The target is a protein containing a MerR-type helix-turn-helix domain, a fold commonly used to bind DNA. The site is a largely helical surface that mixes aromatic and polar side chains with several positive charges.

Target sequence: MAAVPDLRPLEEVAQLVGVHPTTIRYYLRKGWITRHRKPPLVRWQPVDLDEVIELRRRAGLDQPKSRS

Starting binder, a 93-residue minibinder: SGMSLQEELLQILEEIRQRAKPGGLVWQAVDKIAAALRKHSSPAGLRAAFDRAAESLMRELEAKSPEAAFEFSKPVDEFNQELKEAIRAYLAQ

The predicted pose of the binder on its target:
């Protein structure tokens, strides 16, 4: 796979994968996903969307929510 | 008239709570979320109360039992979706 991360704000990643932001912060505290450095003047935590999707898929946590 | 937004959310939360082991750490944490929601009636108040409680309880459970923290994330994520959908529907009427 390509190694370029798809970095987005933590809260956006949470919304896209259908979890509460505290769950993403929990993943960060556990070291299960990479804690990327915040650029200067950025107030949000960068999180790799594909990394979270893969973590949840491997752990069997995701349920499809495509029917809206 | 019918059920309030708060009452609807508390009913949803009760159903989620009953799937946890009675008296366990996750069960108790979900019960504390319910208590926090009872103090608010507006969509913004309910959203903020849930967000604060979920963050605080996740950290508390993580300190007590990593297994409980992981298991607590599941009902938190499920209820977060229910809350978002219920508020959206409430505001769209």

Every structure and binding outcome here is computed, and none is measured.

The binder's third and fourth helices face the target. Several of their side chains surround target His20, while others reach target Thr23, Tyr26, Arg29 and Trp32. Each round makes one or more substitutions in the running best, initially the starting binder. Substituted residues always belong to the binder.

## Round 1: position 73

We begin with alanine in place of Ser73, a fourth-helix residue that only grazes target Thr23. The substitution is likely a large setback. No reliable bound arrangement emerges, so there are no new contacts to inspect. The serine hydroxyl may matter, although so faint a contact does not explain the result.

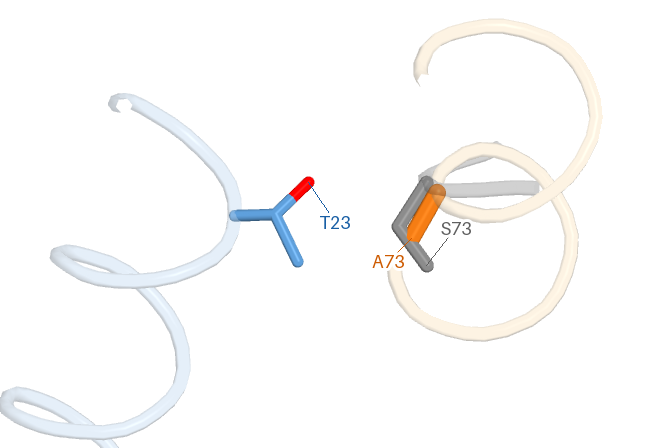
Alanine in place of Ser73, overlaid on the earlier pose near target Thr23, with the old side chain gray, the new one orange and the target blue. In every panel, a dashed line is a polar contact in that particular model; the discussion ignores those that don't recur across predictions.

## Round 2: position 55

Next is leucine in place of Glu55, which reaches from the third helix to hydrogen-bond with target Thr22 and form salt bridges with target Arg25 and Arg29. For this variant, predicted binding strength shrinks sharply. Its placement becomes uncertain, plausibly because a hydrocarbon side chain offers nothing to two positive charges and a hydroxyl.

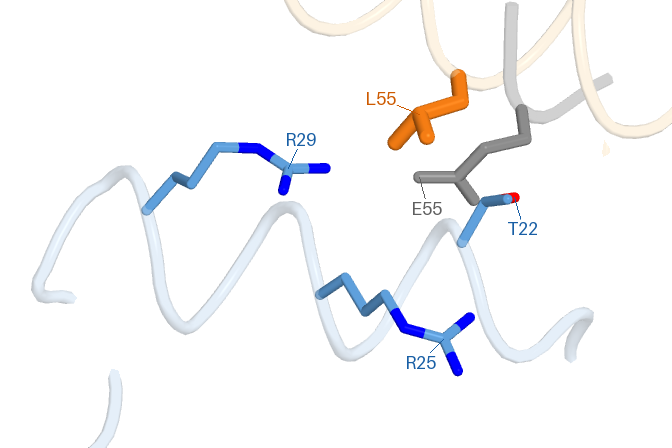
Leucine in place of Glu55, with target Thr22, Arg25 and Arg29.

## Round 3: position 50

This round puts asparagine in place of Phe50, a third-helix residue resting against target His20. The flag here is a possible large loss of affinity. The variant finds no convincing fit, perhaps because a small polar amide cannot cover the histidine as a broad aromatic ring does.

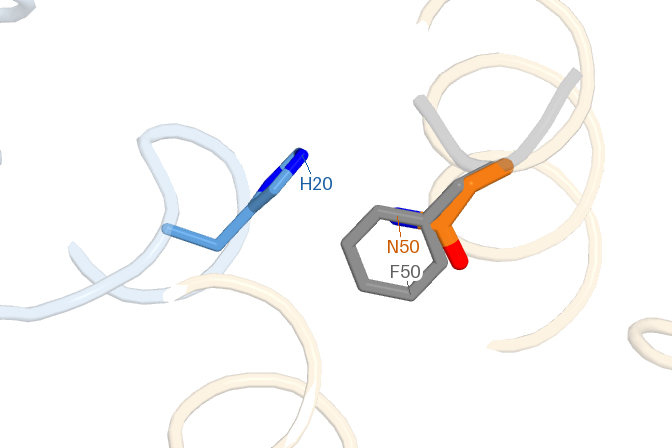
Asparagine in place of Phe50, overlaid on the earlier pose beside target His20.

## Round 4: position 76

Now comes histidine in place of Val76, which meets target His20 from the fourth helix. This is likely a major setback, and the binder can no longer be placed with confidence. A larger, more polar ring may crowd a space suited to compact valine.

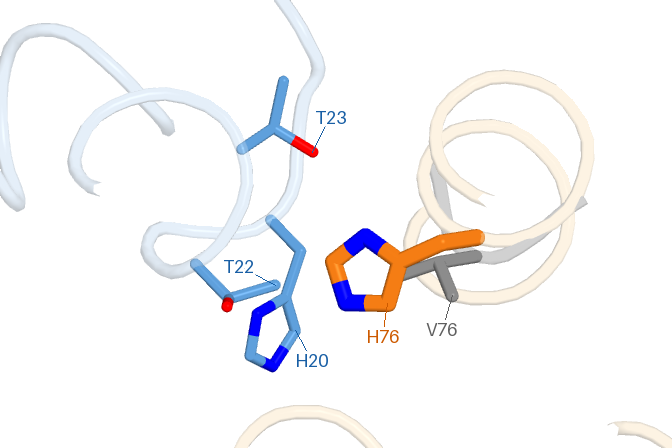
Histidine in place of Val76, overlaid on the earlier pose near target His20, Thr22 and Thr23.

## Round 5: position 84

We try leucine in place of Lys84, a fourth-helix residue that brushes target Gln15. Predicted binding strength grows, and the variant becomes the running best.

Leu84 makes no lasting contact with the target. Elsewhere, binder Lys74 comes to rest on target Leu61, and binder Glu55 loses its salt bridge to target Arg29. Leucine favors helices and may steady this one, but the contacts give no clear explanation.

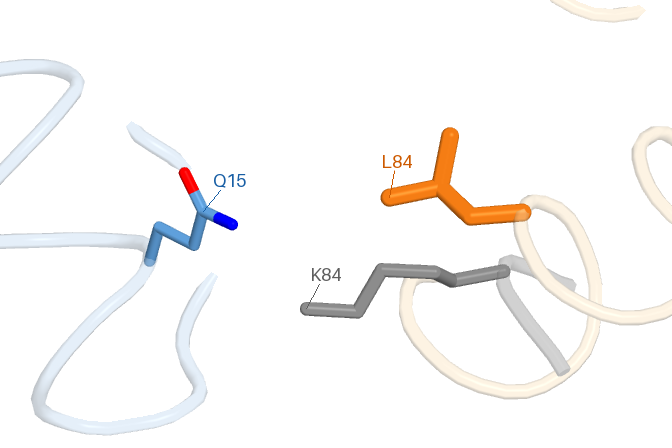
Leucine in place of Lys84, near target Gln15.

## Round 6: position 73

This time it is histidine in place of Ser73, still in faint contact with target Thr23. The prediction flags a steep drop in affinity, with no dependable bound structure. Since both a smaller and a larger residue fare badly, the position may need serine's combination of small size and a hydroxyl.

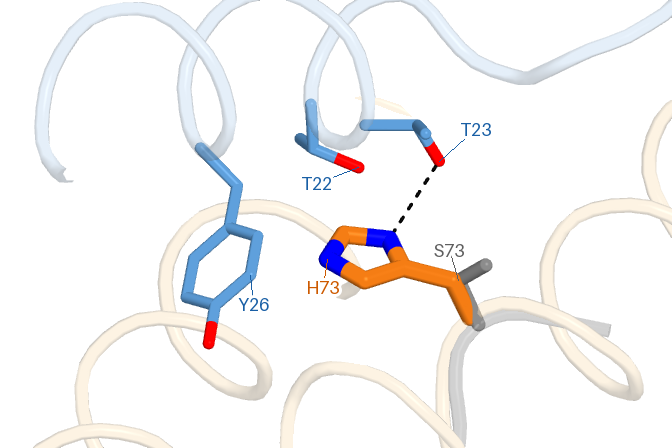
Histidine in place of Ser73, with target Thr22, Thr23 and Tyr26.

## Round 7: positions 55, 80 and 81

Three substitutions arrive together: asparagine in place of Glu55, glutamate in place of Asn80 and arginine in place of Gln81. Glu55 now only skims target Thr22 and Arg25. On the fourth helix, Asn80 lies against target His20, and Gln81 touches target Gly18 and hydrogen-bonds to its backbone.

The combination is likely a large setback, and its position on the target is unresolved. It alters charge at three places, so no single substitution can take the blame.

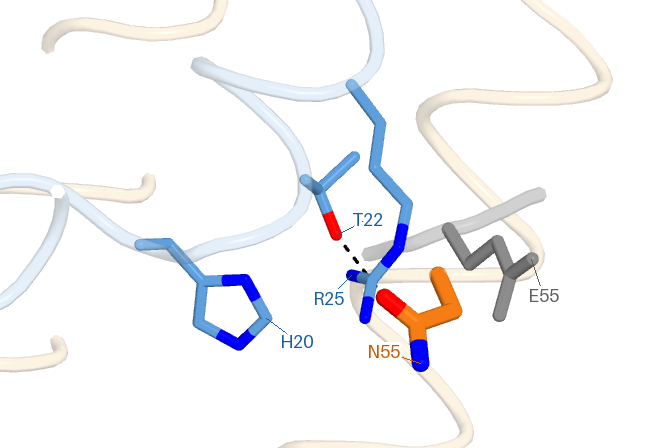
Asparagine in place of Glu55, with target His20, Thr22 and Arg25.

## Round 8: position 55

Here we have glycine in place of Glu55, with its light contacts to target Thr22 and Arg25. Modelled binding weakens greatly, leaving no trustworthy pose. Every replacement tried here removes a negative charge near the target's arginines, which may be the shared problem. Glycine also tends to loosen helices.

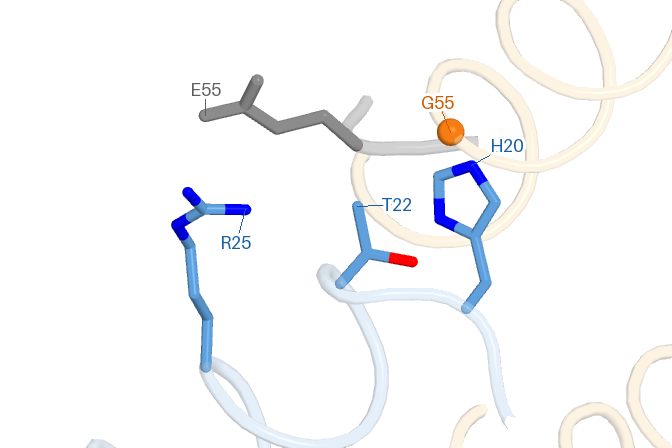
Glycine in place of Glu55, with target His20, Thr22 and Arg25.

## Round 9: position 65

The substitution is aspartate in place of Ser65, in the loop before the fourth helix, at the fringe of target Trp32. The flag is a possible severe loss of affinity, and no settled complex appears. A charge beside the tryptophan ring may be unwelcome, though the slight original contact offers little evidence.

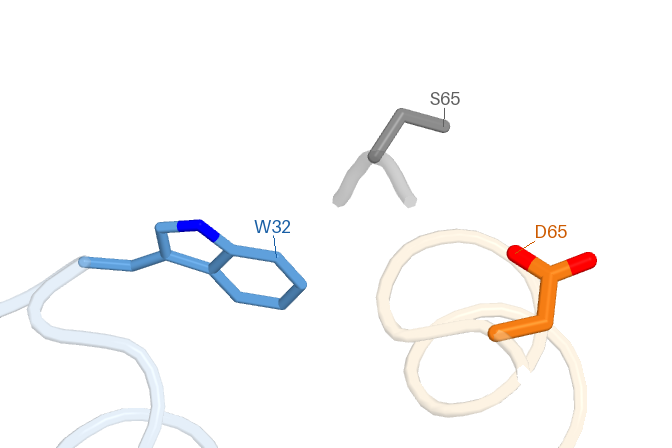
Aspartate in place of Ser65, overlaid on the earlier pose near target Trp32.

## Round 10: position 54

We turn to valine in place of Ala54, a third-helix residue tucked against target His20. It is likely a substantial setback, with the binder's placement left in doubt. Valine branches close to the backbone, so it may both crowd the histidine and sit less comfortably in the helix.

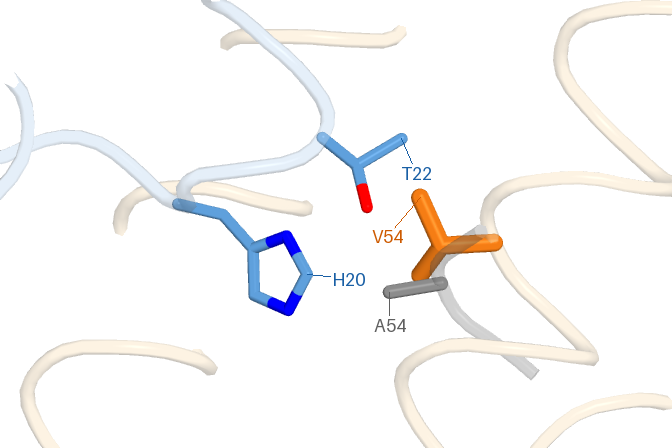
Valine in place of Ala54, with target His20 and Thr22.

## Round 11: position 58

Next comes phenylalanine in place of Met58. This third-helix methionine contacts target Thr22 and Tyr26 and has a backbone hydrogen bond with target Arg29. Expected binding strength falls steeply, and no firm docking results. A rigid, wholly nonpolar ring may suit this partly polar patch less well than flexible methionine.

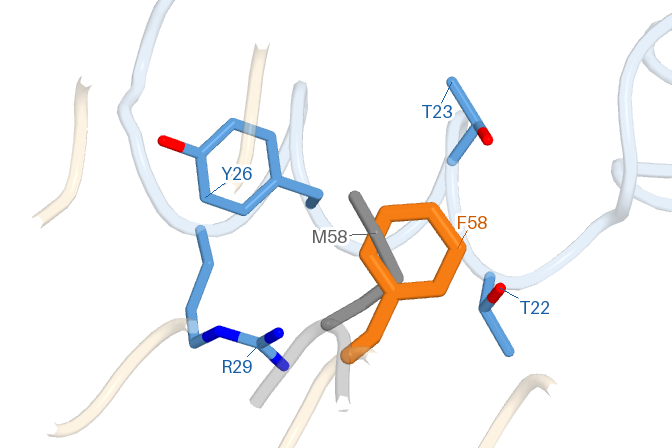
Phenylalanine in place of Met58, with target Thr22, Thr23, Tyr26 and Arg29.

## Round 12: positions 11, 74 and 77

This round combines glutamate in place of Gln11, glutamine in place of Lys74 and asparagine in place of Asp77. Gln11, in the first helix, has no regular target contact, and Lys74 leans on target Leu61. Asp77, in the fourth helix, contacts target Val19 and Thr23 and hydrogen-bonds to Thr23 and the His20 backbone.

The prediction flags a heavy loss of affinity, without a credible pose. Neutralizing the well-connected Asp77 could weaken its hydrogen bonds, but that effect is not isolated.

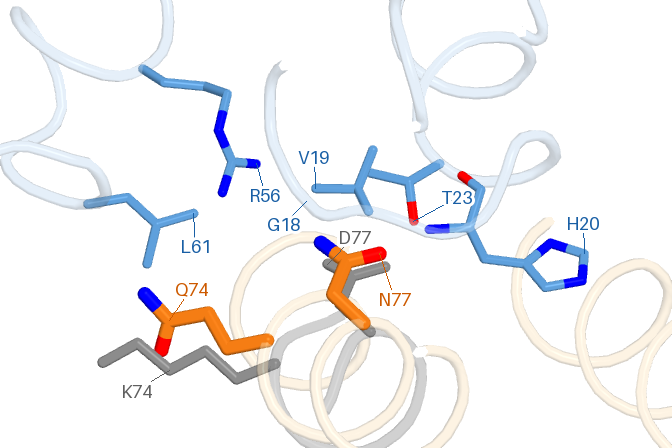
Asparagine in place of Asp77 and glutamine in place of Lys74, overlaid on the earlier pose near target Val19, His20, Thr23 and Leu61.

## Round 13: position 81

We test leucine in place of Gln81, the hydrogen-bond partner of the target's Gly18 backbone. This is likely a large step backward, and the complex becomes uncertain. Leucine has no polar group on its side chain, so it presumably leaves that stretch of loop unpaired.

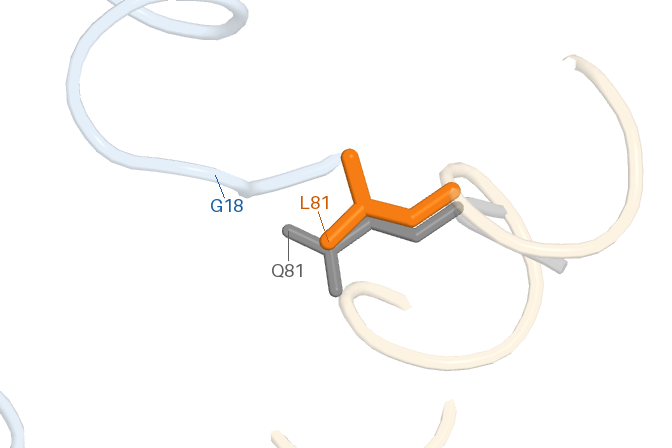
Leucine in place of Gln81, overlaid on the earlier pose beside target Gly18.

## Round 14: position 80

Now it is serine in place of Asn80, one of the residues flanking target His20. Computed binding strength shrinks considerably, and the variant has no well-defined pose. Serine is still polar but may be too short to maintain the contact.

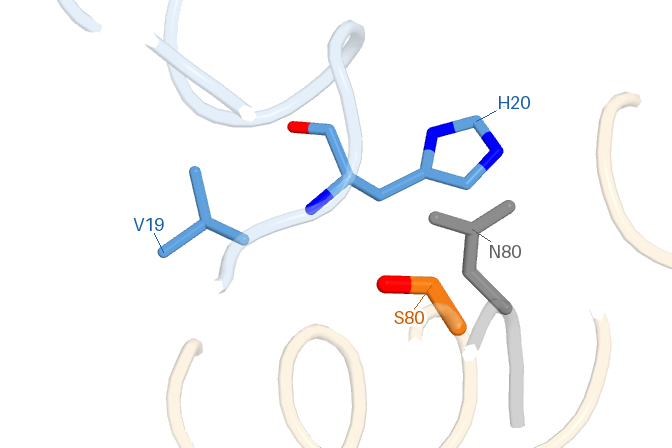
Serine in place of Asn80, with target Val19 and His20.

## Round 15: position 66

Here is aspartate in place of Pro66, which sits at the start of the fourth helix against target Trp32 and Leu55. The flag is a possible affinity gain, and this variant becomes the running best, retaining Leu84.

Asp66 trades those nonpolar contacts for a salt bridge with target Lys30, a plausible source of the gain. A negative side chain also suits the first turn of a helix.

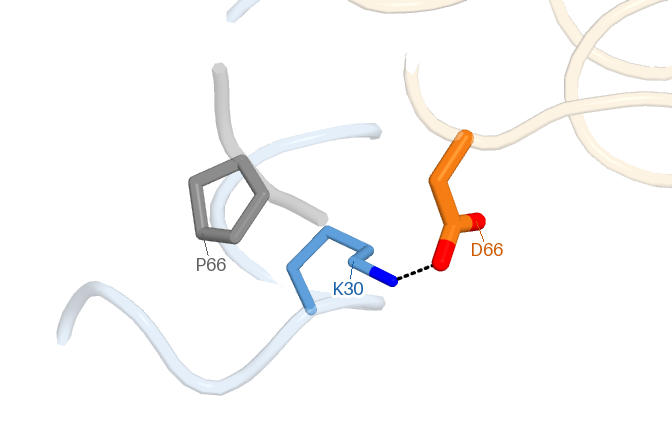
Aspartate in place of Pro66 beside target Lys30, with the old binder overlaid on the new pose.

## Round 16: position 32

We try arginine in place of Lys32, a second-helix residue with no persistent target contact. This is likely a setback, so the running best stands. Arg32 keeps the positive charge and likewise stays clear of the target, leaving the decline unexplained by contacts.

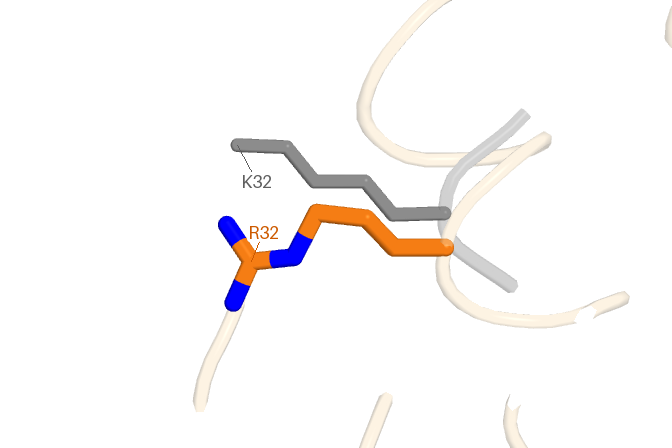
Arginine in place of Lys32, with no target residue near enough to draw.

## Round 17: positions 51, 62 and 74

The substitutions are arginine in place of Asp51, aspartate in place of Glu62 and glutamine in place of Lys74. On the third helix, Asp51 touches and hydrogen-bonds to target His20, while Glu62 lies on target Tyr26 and forms a salt bridge with target Arg29. Lys74 contacts target Leu61.

Predicted binding strength drops markedly, and no reliable arrangement remains. Reversing one charge, shortening an acidic side chain or losing the lysine could each contribute.

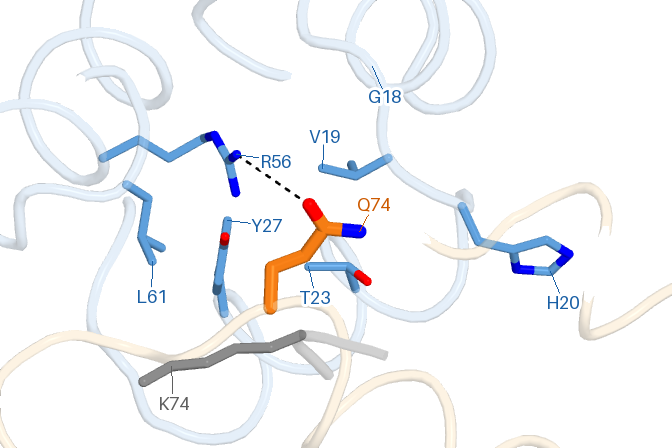
Glutamine in place of Lys74, with target residues including Tyr27, Arg56 and Leu61.

## Round 18: positions 27, 58 and 80

This round brings arginine in place of Trp27, tyrosine in place of Met58 and histidine in place of Asn80. Trp27, in the second helix, has no stable target contact. Met58 now rests on target Tyr26, and Asn80 on target His20. The prediction flags a gain in affinity, and all three enter the running best.

Tyr58 contacts target Thr22, Thr23 and Tyr26 and hydrogen-bonds to Thr23. His80 keeps the contact with target His20, while Arg27 stays off the interface. Binder Phe70 gains a backbone hydrogen bond with target Tyr26 and a contact with target Ala59, and binder Glu55 loses a salt bridge to target Arg25.

Tyrosine's hydroxyl may supply what phenylalanine lacks in round 11, but with three simultaneous substitutions the credit cannot be assigned.

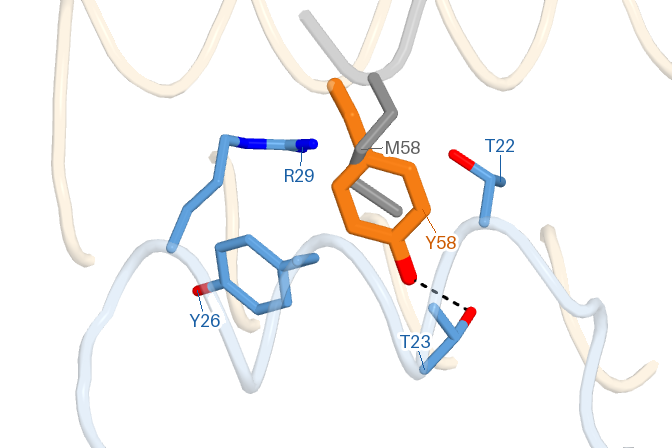
Tyrosine in place of Met58, with target Thr22, Thr23, Tyr26 and Arg29.

## Round 19: positions 66, 73 and 76

We combine proline in place of Asp66, histidine in place of Ser73 and isoleucine in place of Val76. The old residues respectively pair with target Lys30, graze target Thr23 and press against target His20.

The set is likely a major setback, with no convincing bound structure. It removes a salt bridge and repeats the histidine that fares badly alone in round 6, so it says little about isoleucine.

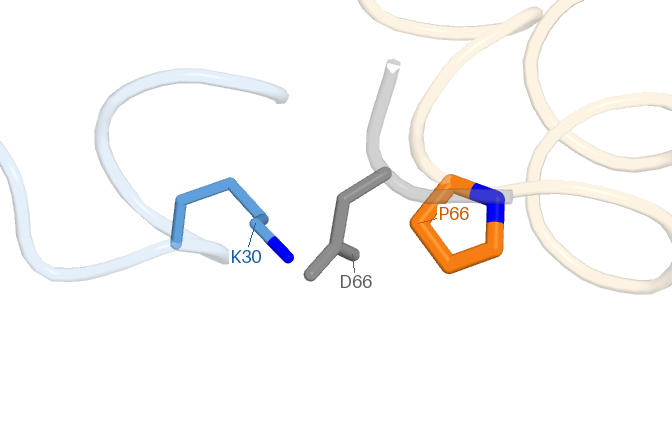
Proline in place of Asp66, near target Lys30.

## What this target wants

The best design overall comes from round 18 and carries Arg27, Tyr58, Asp66, His80 and Leu84. It is predicted to bind far better than the starting binder, with a confidently modelled interface.

Final sequence: SGMSLQEELLQILEEIRQRAKPGGLVRQAVDKIAAALRKHSSPAGLRAAFDRAAESLYRELEAKSDEAAFEFSKPVDEFHQELLEAIRAYLAQ

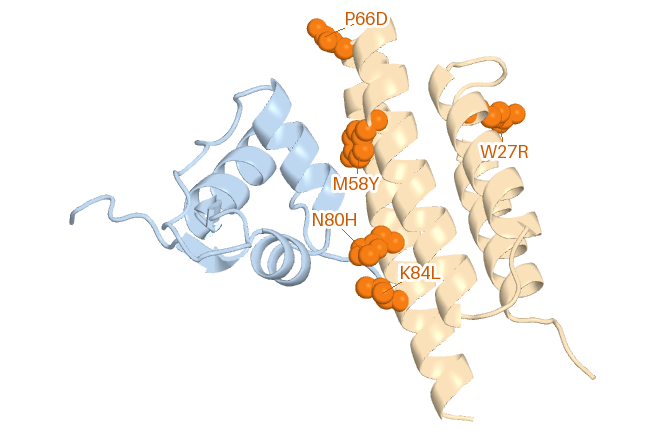
The final complex, with the target pale blue, the binder pale orange and side chains that differ from the start as orange spheres.

The predictions favor a close-fitting enclosure for target His20, built from the binder's aromatic Phe50, hydrogen-bonding Asp51, compact Ala54 and Val76, and asparagine or histidine at 80. Polar side chains suit the neighboring surface: Gln81 bonds to the target's Gly18 backbone, Asp77 to the His20 backbone and Thr23, and Tyr58 to Thr23 as well.

They also favor acids opposite the target's positive charges, with binder Glu62 facing Arg29, Asp66 facing Lys30 and, in the final complex, Asp77 facing Arg56. Nonpolar contact comes from binder Ala69 on target Tyr26, Phe70 on target Trp32, Ala59 and Leu61, and the chain of Lys74 on target Leu61.

The predictions argue against extra bulk at binder positions 54 and 76, smaller residues at 50 and 80, and purely nonpolar replacements at 55 and 81. They also favor keeping Glu55, Ser65 and Ser73, even though these end up with little visible contact.